User: The target is a VOC domain-containing protein: MYVQFAELPVFDQDRAKAFYTDTFDCQVVADQPMGKDGWRWIELRFGGAETTLHFLRRGDEAPSVEPVLVFVDDDVEATVERLKSRGVEIVSEPQKAPWQPGRTVAEFRDSEGNRIVIASR

The starting design is a 90-residue minibinder: SMSREEYRKRFDKILAKAKKDPLGGVEEAVELMEEMGRAAKTKEEREAAIDLIQDMSDELEGARKKLSRGALTILARRKFLVLNALSTGQ

Backbone model:
Amino acid sequence: MYVQFAELPVFDQDRAKAFYTDTFDCQVVADQPMGKDGWRWIELRFGGAETTLHFLRRGDEAPSVEPVLVFVDDDVEATVERLKSRGVEIVSEPQKAPWQPGRTVAEFRDSEGNRIVIASR
Amino acid sequence: SMSREEYRKRFDKILAKAKKDPLGGVEEAVELMEEMGRAAKTKEEREAAIDLIQDMSDELEGARKKLSRGALTILARRKFLVLNALSTGQ
């Protein structure tokens, strides 16, 4: 058993695709128009991970008040500085996780309003 | 192989069903799309299938709104696989 893809709620697929591909150098492994209304099946792959990130069409609901994903990142502080330089909201600055020695965690809000955690190995 | 007009007639019956049975109707529509994908052999047939499948997908929007997210994800993935295979010639 394994996770085939995680679903990320988005309002605007082009904005979300640009946000993640510009920020994280992920690969677009699927981008297929589904109908003529412009909605596409998009999957992103991060590094060598088998699990992809799929964009789920968000309705009118407010963004989640809880974090929706946790990414592992080898240099959380550098990534946060890059996010700041692009005007991204930092919900929580890099800080040590007291229950996991040596692990640094931070949180940002993506282009769609989702809360995303990044954590060191 | 079935003509575009014959596929259209079958889809219209499925669409009428989907108004009263959204899950059953959308599932039958996806099964029809899978059949169309298997039947298309030439580039012209694949292009015609893509065009018709995309129209059918748009026409199902009302019924799709009545489905749970889990059902939508599974049915949407099956449709993606059809459209992707048609677009790449696989």

Where do they meet?

Advisor: Binder helix 4 lies across target strands bearing F5, E7, Q32, W41 and E43, while helix 3 runs beside the target loop from M34 to W39. Every structure and outcome here is computed, not measured.

User: What does D55R do in the binder?

Advisor: It makes the candidate far less likely to bind, by the model. D55, on helix 3, forms a salt bridge with target K36, and with arginine there is no reliable predicted complex. Placing a positive charge beside that lysine probably turns attraction into repulsion.

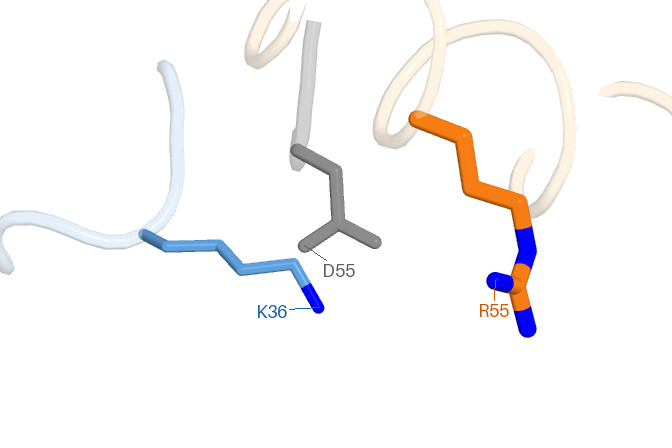
D55R beside target K36, with the old side chain gray, the new one orange and the target blue. Only one of the repeated predictions is pictured each time, with dashes for its possible hydrogen bonds; only those that persist from model to model count as bonds in the text.

User: What about L83K?

Advisor: This is a far poorer predicted binder. L83, on helix 4, rests against target Q32 and M34. The lysine candidate cannot be placed with confidence, plausibly because a charge is costly against methionine's nonpolar side chain.

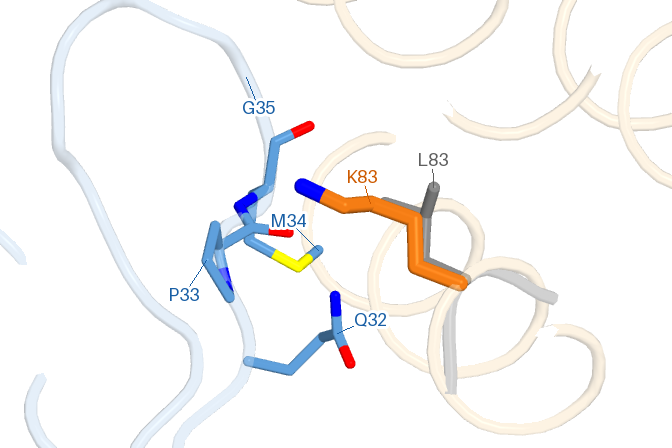
L83K laid onto the earlier design's pose, near target Q32 through G35.

User: And T73N?

Advisor: The candidate is expected to be a much weaker binder. T73, on helix 4, touches target F5 and hydrogen-bonds to target E7. Asparagine can also hydrogen-bond, but lacks threonine's methyl group and branched shape, which may be why no dependable pose emerges.

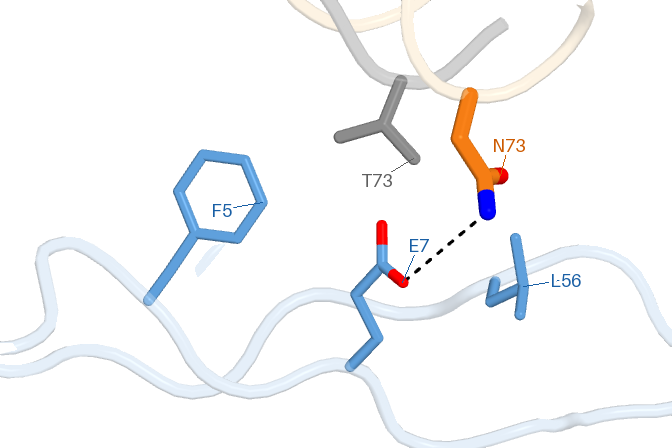
T73N with target F5, E7 and L56.

User: How do F80Y and L83V fare together?

Advisor: By the model, the pair is far less likely to bind. F80, on helix 4, sits among target A30, Q32, M34 and W41, next to binder L83. The added hydroxyl may crowd that patch, or valine may fall short of it, but the pose is uncertain and neither mutation can be singled out.

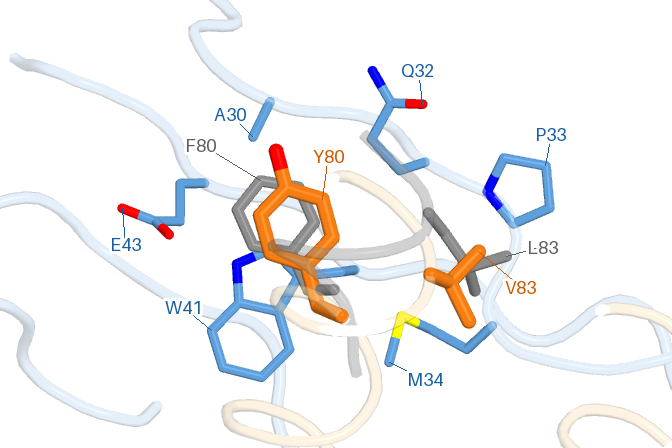
F80Y and L83V with target A30, Q32, M34 and W41.

User: What happens with A76E?

Advisor: It gives a better predicted binder and becomes the working design. Alanine at this helix 4 position touches target W41, while glutamate also reaches target M34. The benefit may come from its longer carbon chain, since no salt bridge appears.

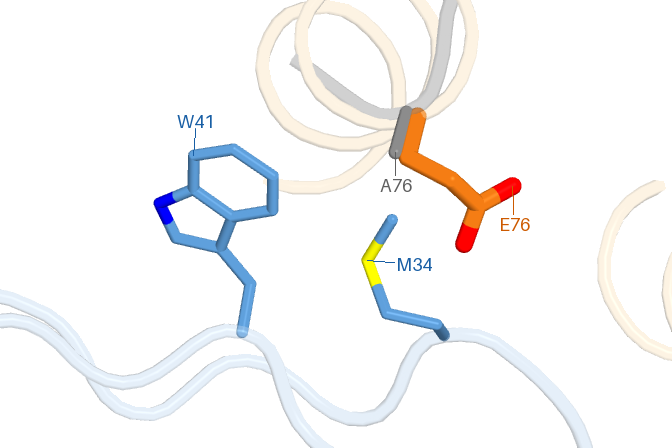
A76E with target M34 and W41.

User: What about D58A with F80D?

Advisor: That candidate is expected to be a far weaker binder, and it has no reliable pose. Alanine cannot make the hydrogen bonds that D58, on helix 3, forms with the backbone of target K36 and D37. F80D puts a small, charged group where a ring covered target M34 and W41. Either change could be responsible.

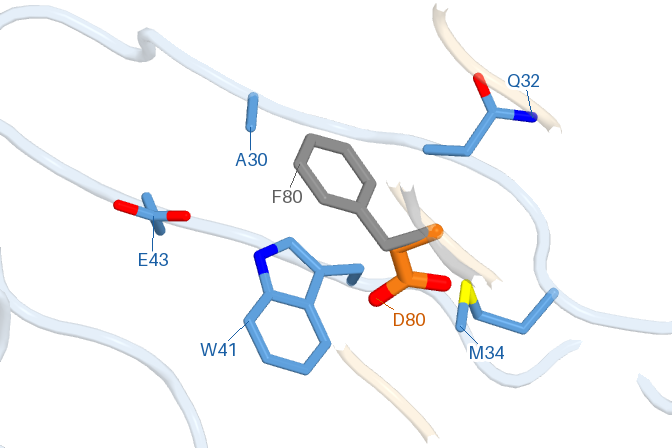
F80D laid onto the earlier design's pose, near target A30, Q32, M34 and W41.

User: How does L83K do with E76 present?

Advisor: It is again far less likely to bind, by the model. No convincing complex forms, suggesting that binder E76 cannot make up for losing leucine's contact with target Q32 and M34.

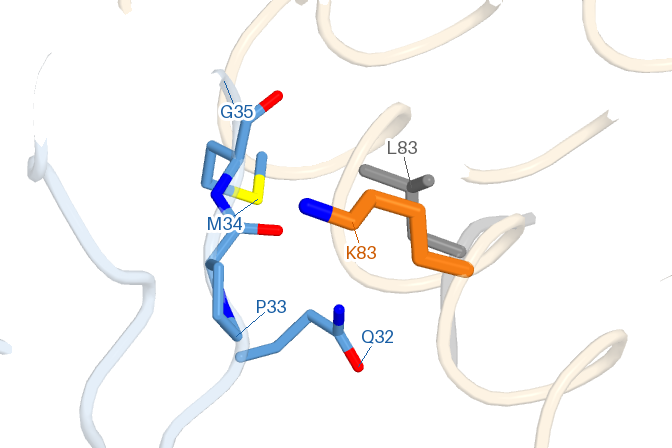
L83K overlaid on the earlier design's pose, beside target Q32 through G35.

User: And L83Y?

Advisor: Tyrosine also makes a far poorer predicted binder, with no trustworthy pose. Since it is uncharged, the space beside target Q32 and M34 may be selective for leucine's size and shape as well as its nonpolar character.

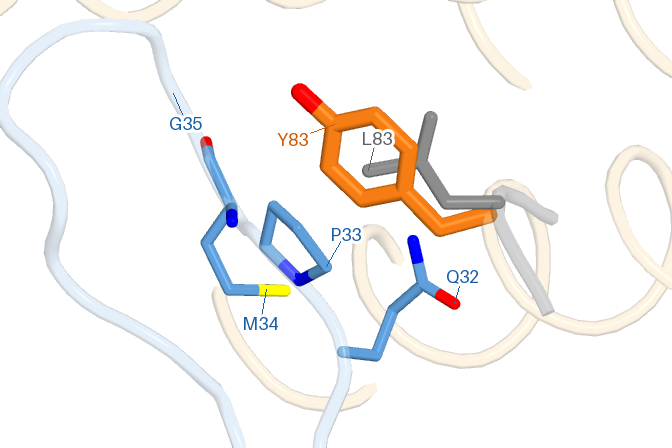
L83Y with target Q32 through G35.

User: What do E76A and K79Q do?

Advisor: This candidate is expected to be a stronger binder and becomes the working design. The restored A76 touches target W39 and W41. On the same helix, Q79 keeps lysine's contact with target M34 and adds a hydrogen bond to its backbone. Binder D58 and R64 gain packing against target D37 and W39 respectively, while binder S87 loses a hydrogen bond to target Q32. Only K79Q now differs from the start, so it accounts for the gain over that design, probably through the backbone bond.

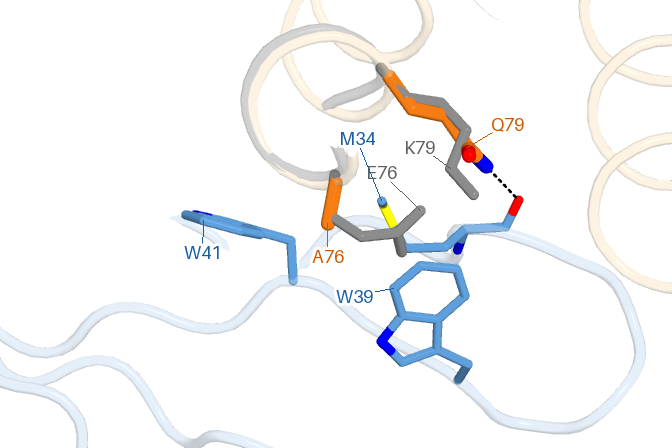
E76A and K79Q with target M34, W39 and W41.

User: What about Q54E with R77E?

Advisor: The pair is about as likely to bind, by the model, so the working design stays. On helix 3, E54 remains against target G35 and K36 but loses glutamine's hydrogen bond to the P33 backbone. On helix 4, E77 keeps target W41, gives up F5 and the E43 salt bridge, and hydrogen-bonds to Q4. Binder N84 also gains a hydrogen bond to target Q32, so gains may offset losses.

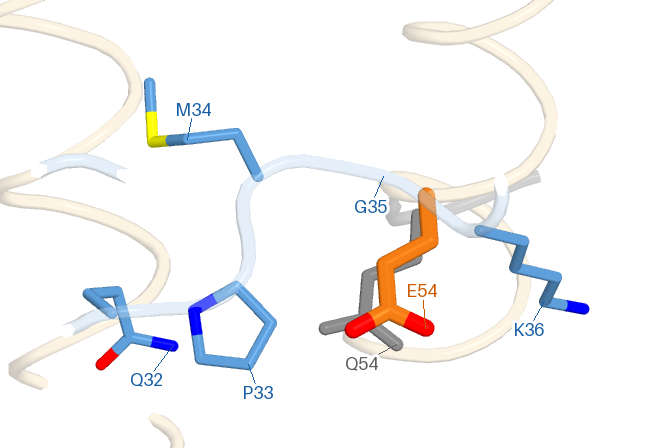
Q54E with target Q32 through K36.

User: And R64T with N84T?

Advisor: The result is a poorer predicted binder. R64, on helix 3, lies against target W39, whereas threonine finds no steady partner. Binder D58 and A76 also lose some packing on the target loop, although binder E61 gains a salt bridge with target R57. Position 84 only grazes target Q32 either way, making R64T the likelier cause, though it is not isolated.

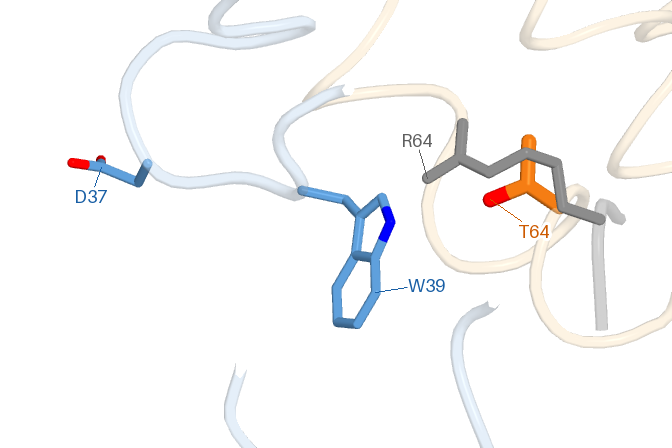
R64T with target D37 and W39.

User: How does R64Y fare?

Advisor: It is expected to be a weaker binder. Tyrosine makes no lasting contact with target W39, and added packing between binder D55 and target K36 apparently does not compensate. Arginine's reach and flat, positive tip may suit the tryptophan ring better.

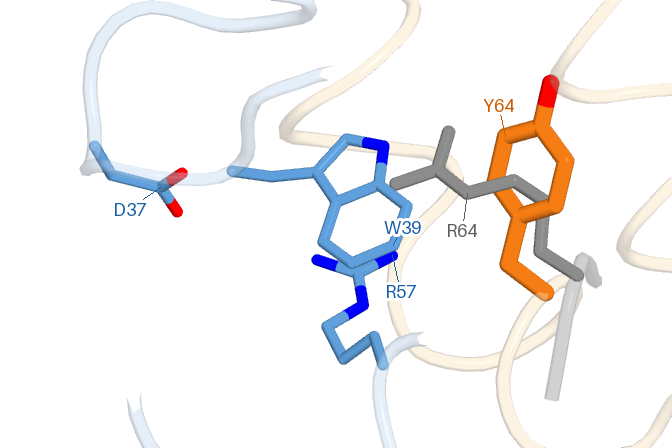
R64Y with target D37, W39 and R57.

User: What does D55S do?

Advisor: It gives a comparable predicted binder and is not carried forward. A hydrogen bond to target K36 replaces the salt bridge. Alongside D55R, this suggests that the lysine accepts a neutral polar partner but not a positive one.

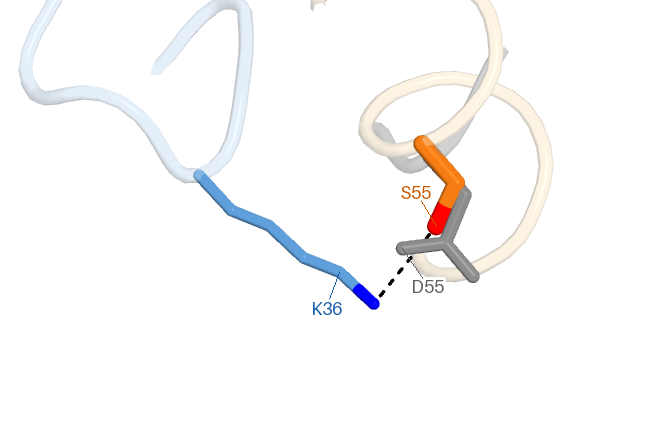
D55S with target K36.

User: And R64L?

Advisor: By the model, this candidate is far less likely to bind. With arginine gone from beside target W39, the binder has no reliable placement. Hydrophobicity alone seems insufficient, though the contacts do not explain why leucine fares worse than threonine or tyrosine.

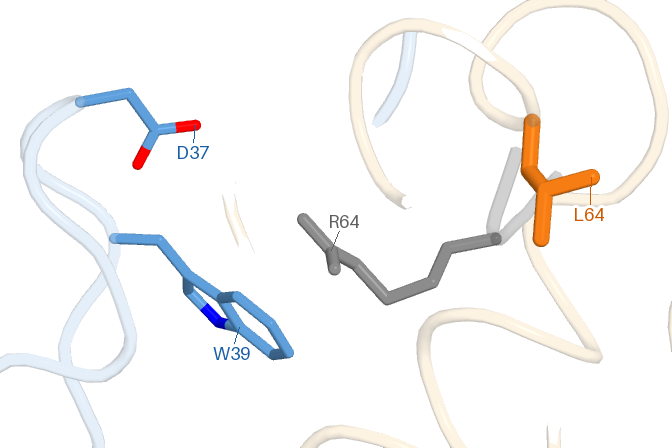
R64L laid onto the earlier design's pose, near target D37 and W39.

User: What about F80L?

Advisor: Leucine makes a poorer predicted binder. It retains target Q32, M34 and W41 but no longer reaches A30, so phenylalanine's broader ring probably fills this patch more completely.

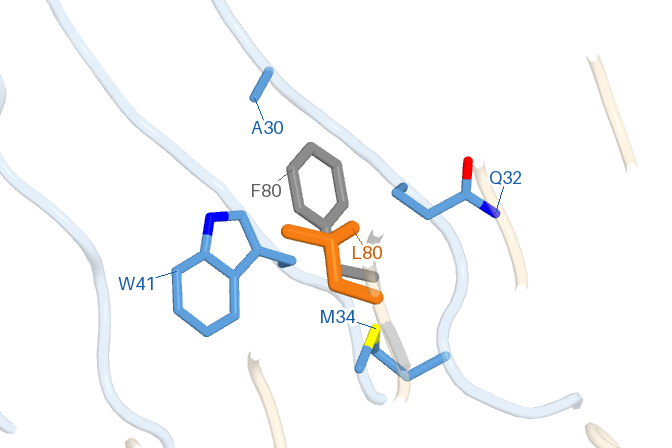
F80L with target A30, Q32, M34 and W41.

User: What happens with R77Y?

Advisor: The candidate is expected to be a stronger binder, and R77Y joins K79Q in the working design. Tyrosine trades the salt bridge with target E43 for a hydrogen bond to Q4 while staying against F5 and W41. Its ring probably suits those aromatic neighbours. Glutamate here also reaches target Q4, but loses F5.

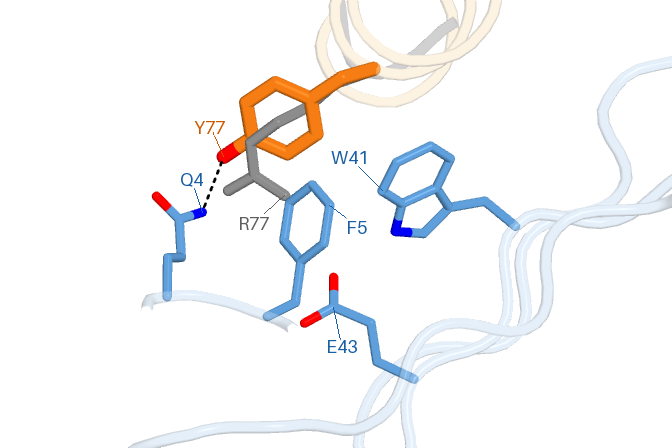
R77Y with target Q4, F5, W41 and E43.

User: How about D55M with R64M?

Advisor: Together they are less likely to bind, by the model. M55 only brushes target K36, losing the salt bridge, and M64 fails to hold target W39. Binder D58 loses its hold on target D37, and binder A76 leaves W39. A new salt bridge from binder E61 to target R57 seems insufficient to compensate, and either mutation may contribute.

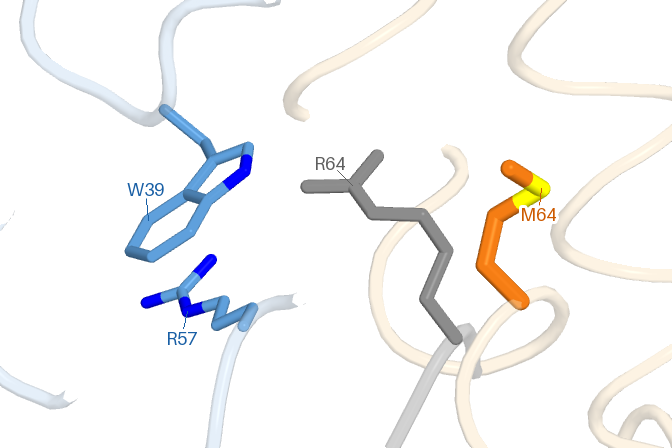
R64M with target W39 and R57.

User: And Q54L?

Advisor: It is expected to be a similarly strong binder, so Q54 stays. Leucine loses the hydrogen bond to the target P33 backbone, keeps G35 and K36, and adds M34, while binder D55 gains packing against target K36. The extra nonpolar contact may balance the lost bond.

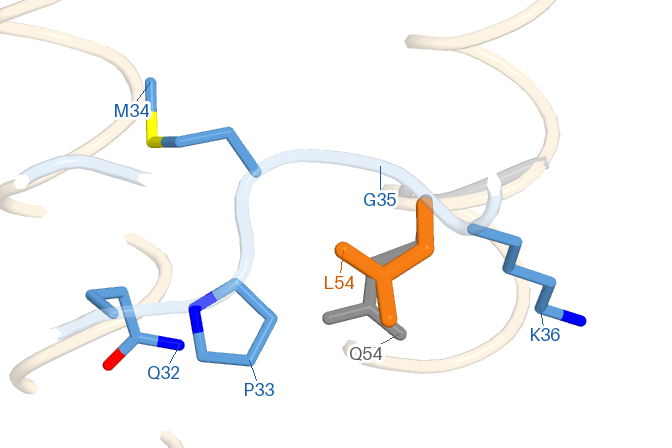
Q54L with target Q32 through K36.

User: Which design is best overall?

Advisor: The one carrying R77Y and K79Q, a far better predicted binder than the start, with a confidently modelled interface: SMSREEYRKRFDKILAKAKKDPLGGVEEAVELMEEMGRAAKTKEEREAAIDLIQDMSDELEGARKKLSRGALTILAYRQFLVLNALSTGQ

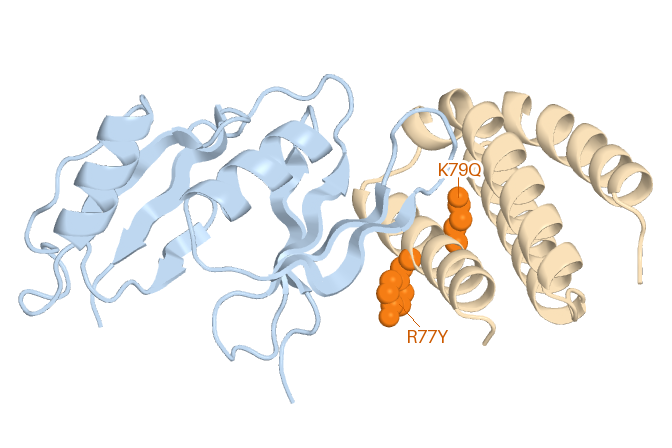
The final complex, with the target pale blue, the binder pale orange, and R77Y and K79Q as orange spheres.

User: What does this target want from a binder?

Advisor: On helix 4, the predictions favor a closely fitted surface over target F5, M34 and W41: phenylalanine at 80, leucine at 83 and tyrosine at 77, with alanine sufficient at 76. They also favor well-placed hydrogen bonds, from binder T73 to target E7, Y77 to target Q4, and Q79 to the target M34 backbone.

On helix 3, they favor arginine at 64 against target W39, and aspartate or serine at 55 facing target K36. Binder D58 holds the target loop's backbone, though its contribution is never isolated, and position 54 appears tolerant.

The predictions argue against arginine at 55, asparagine at 73, lysine or tyrosine at 83, shrinking F80, and replacing R64.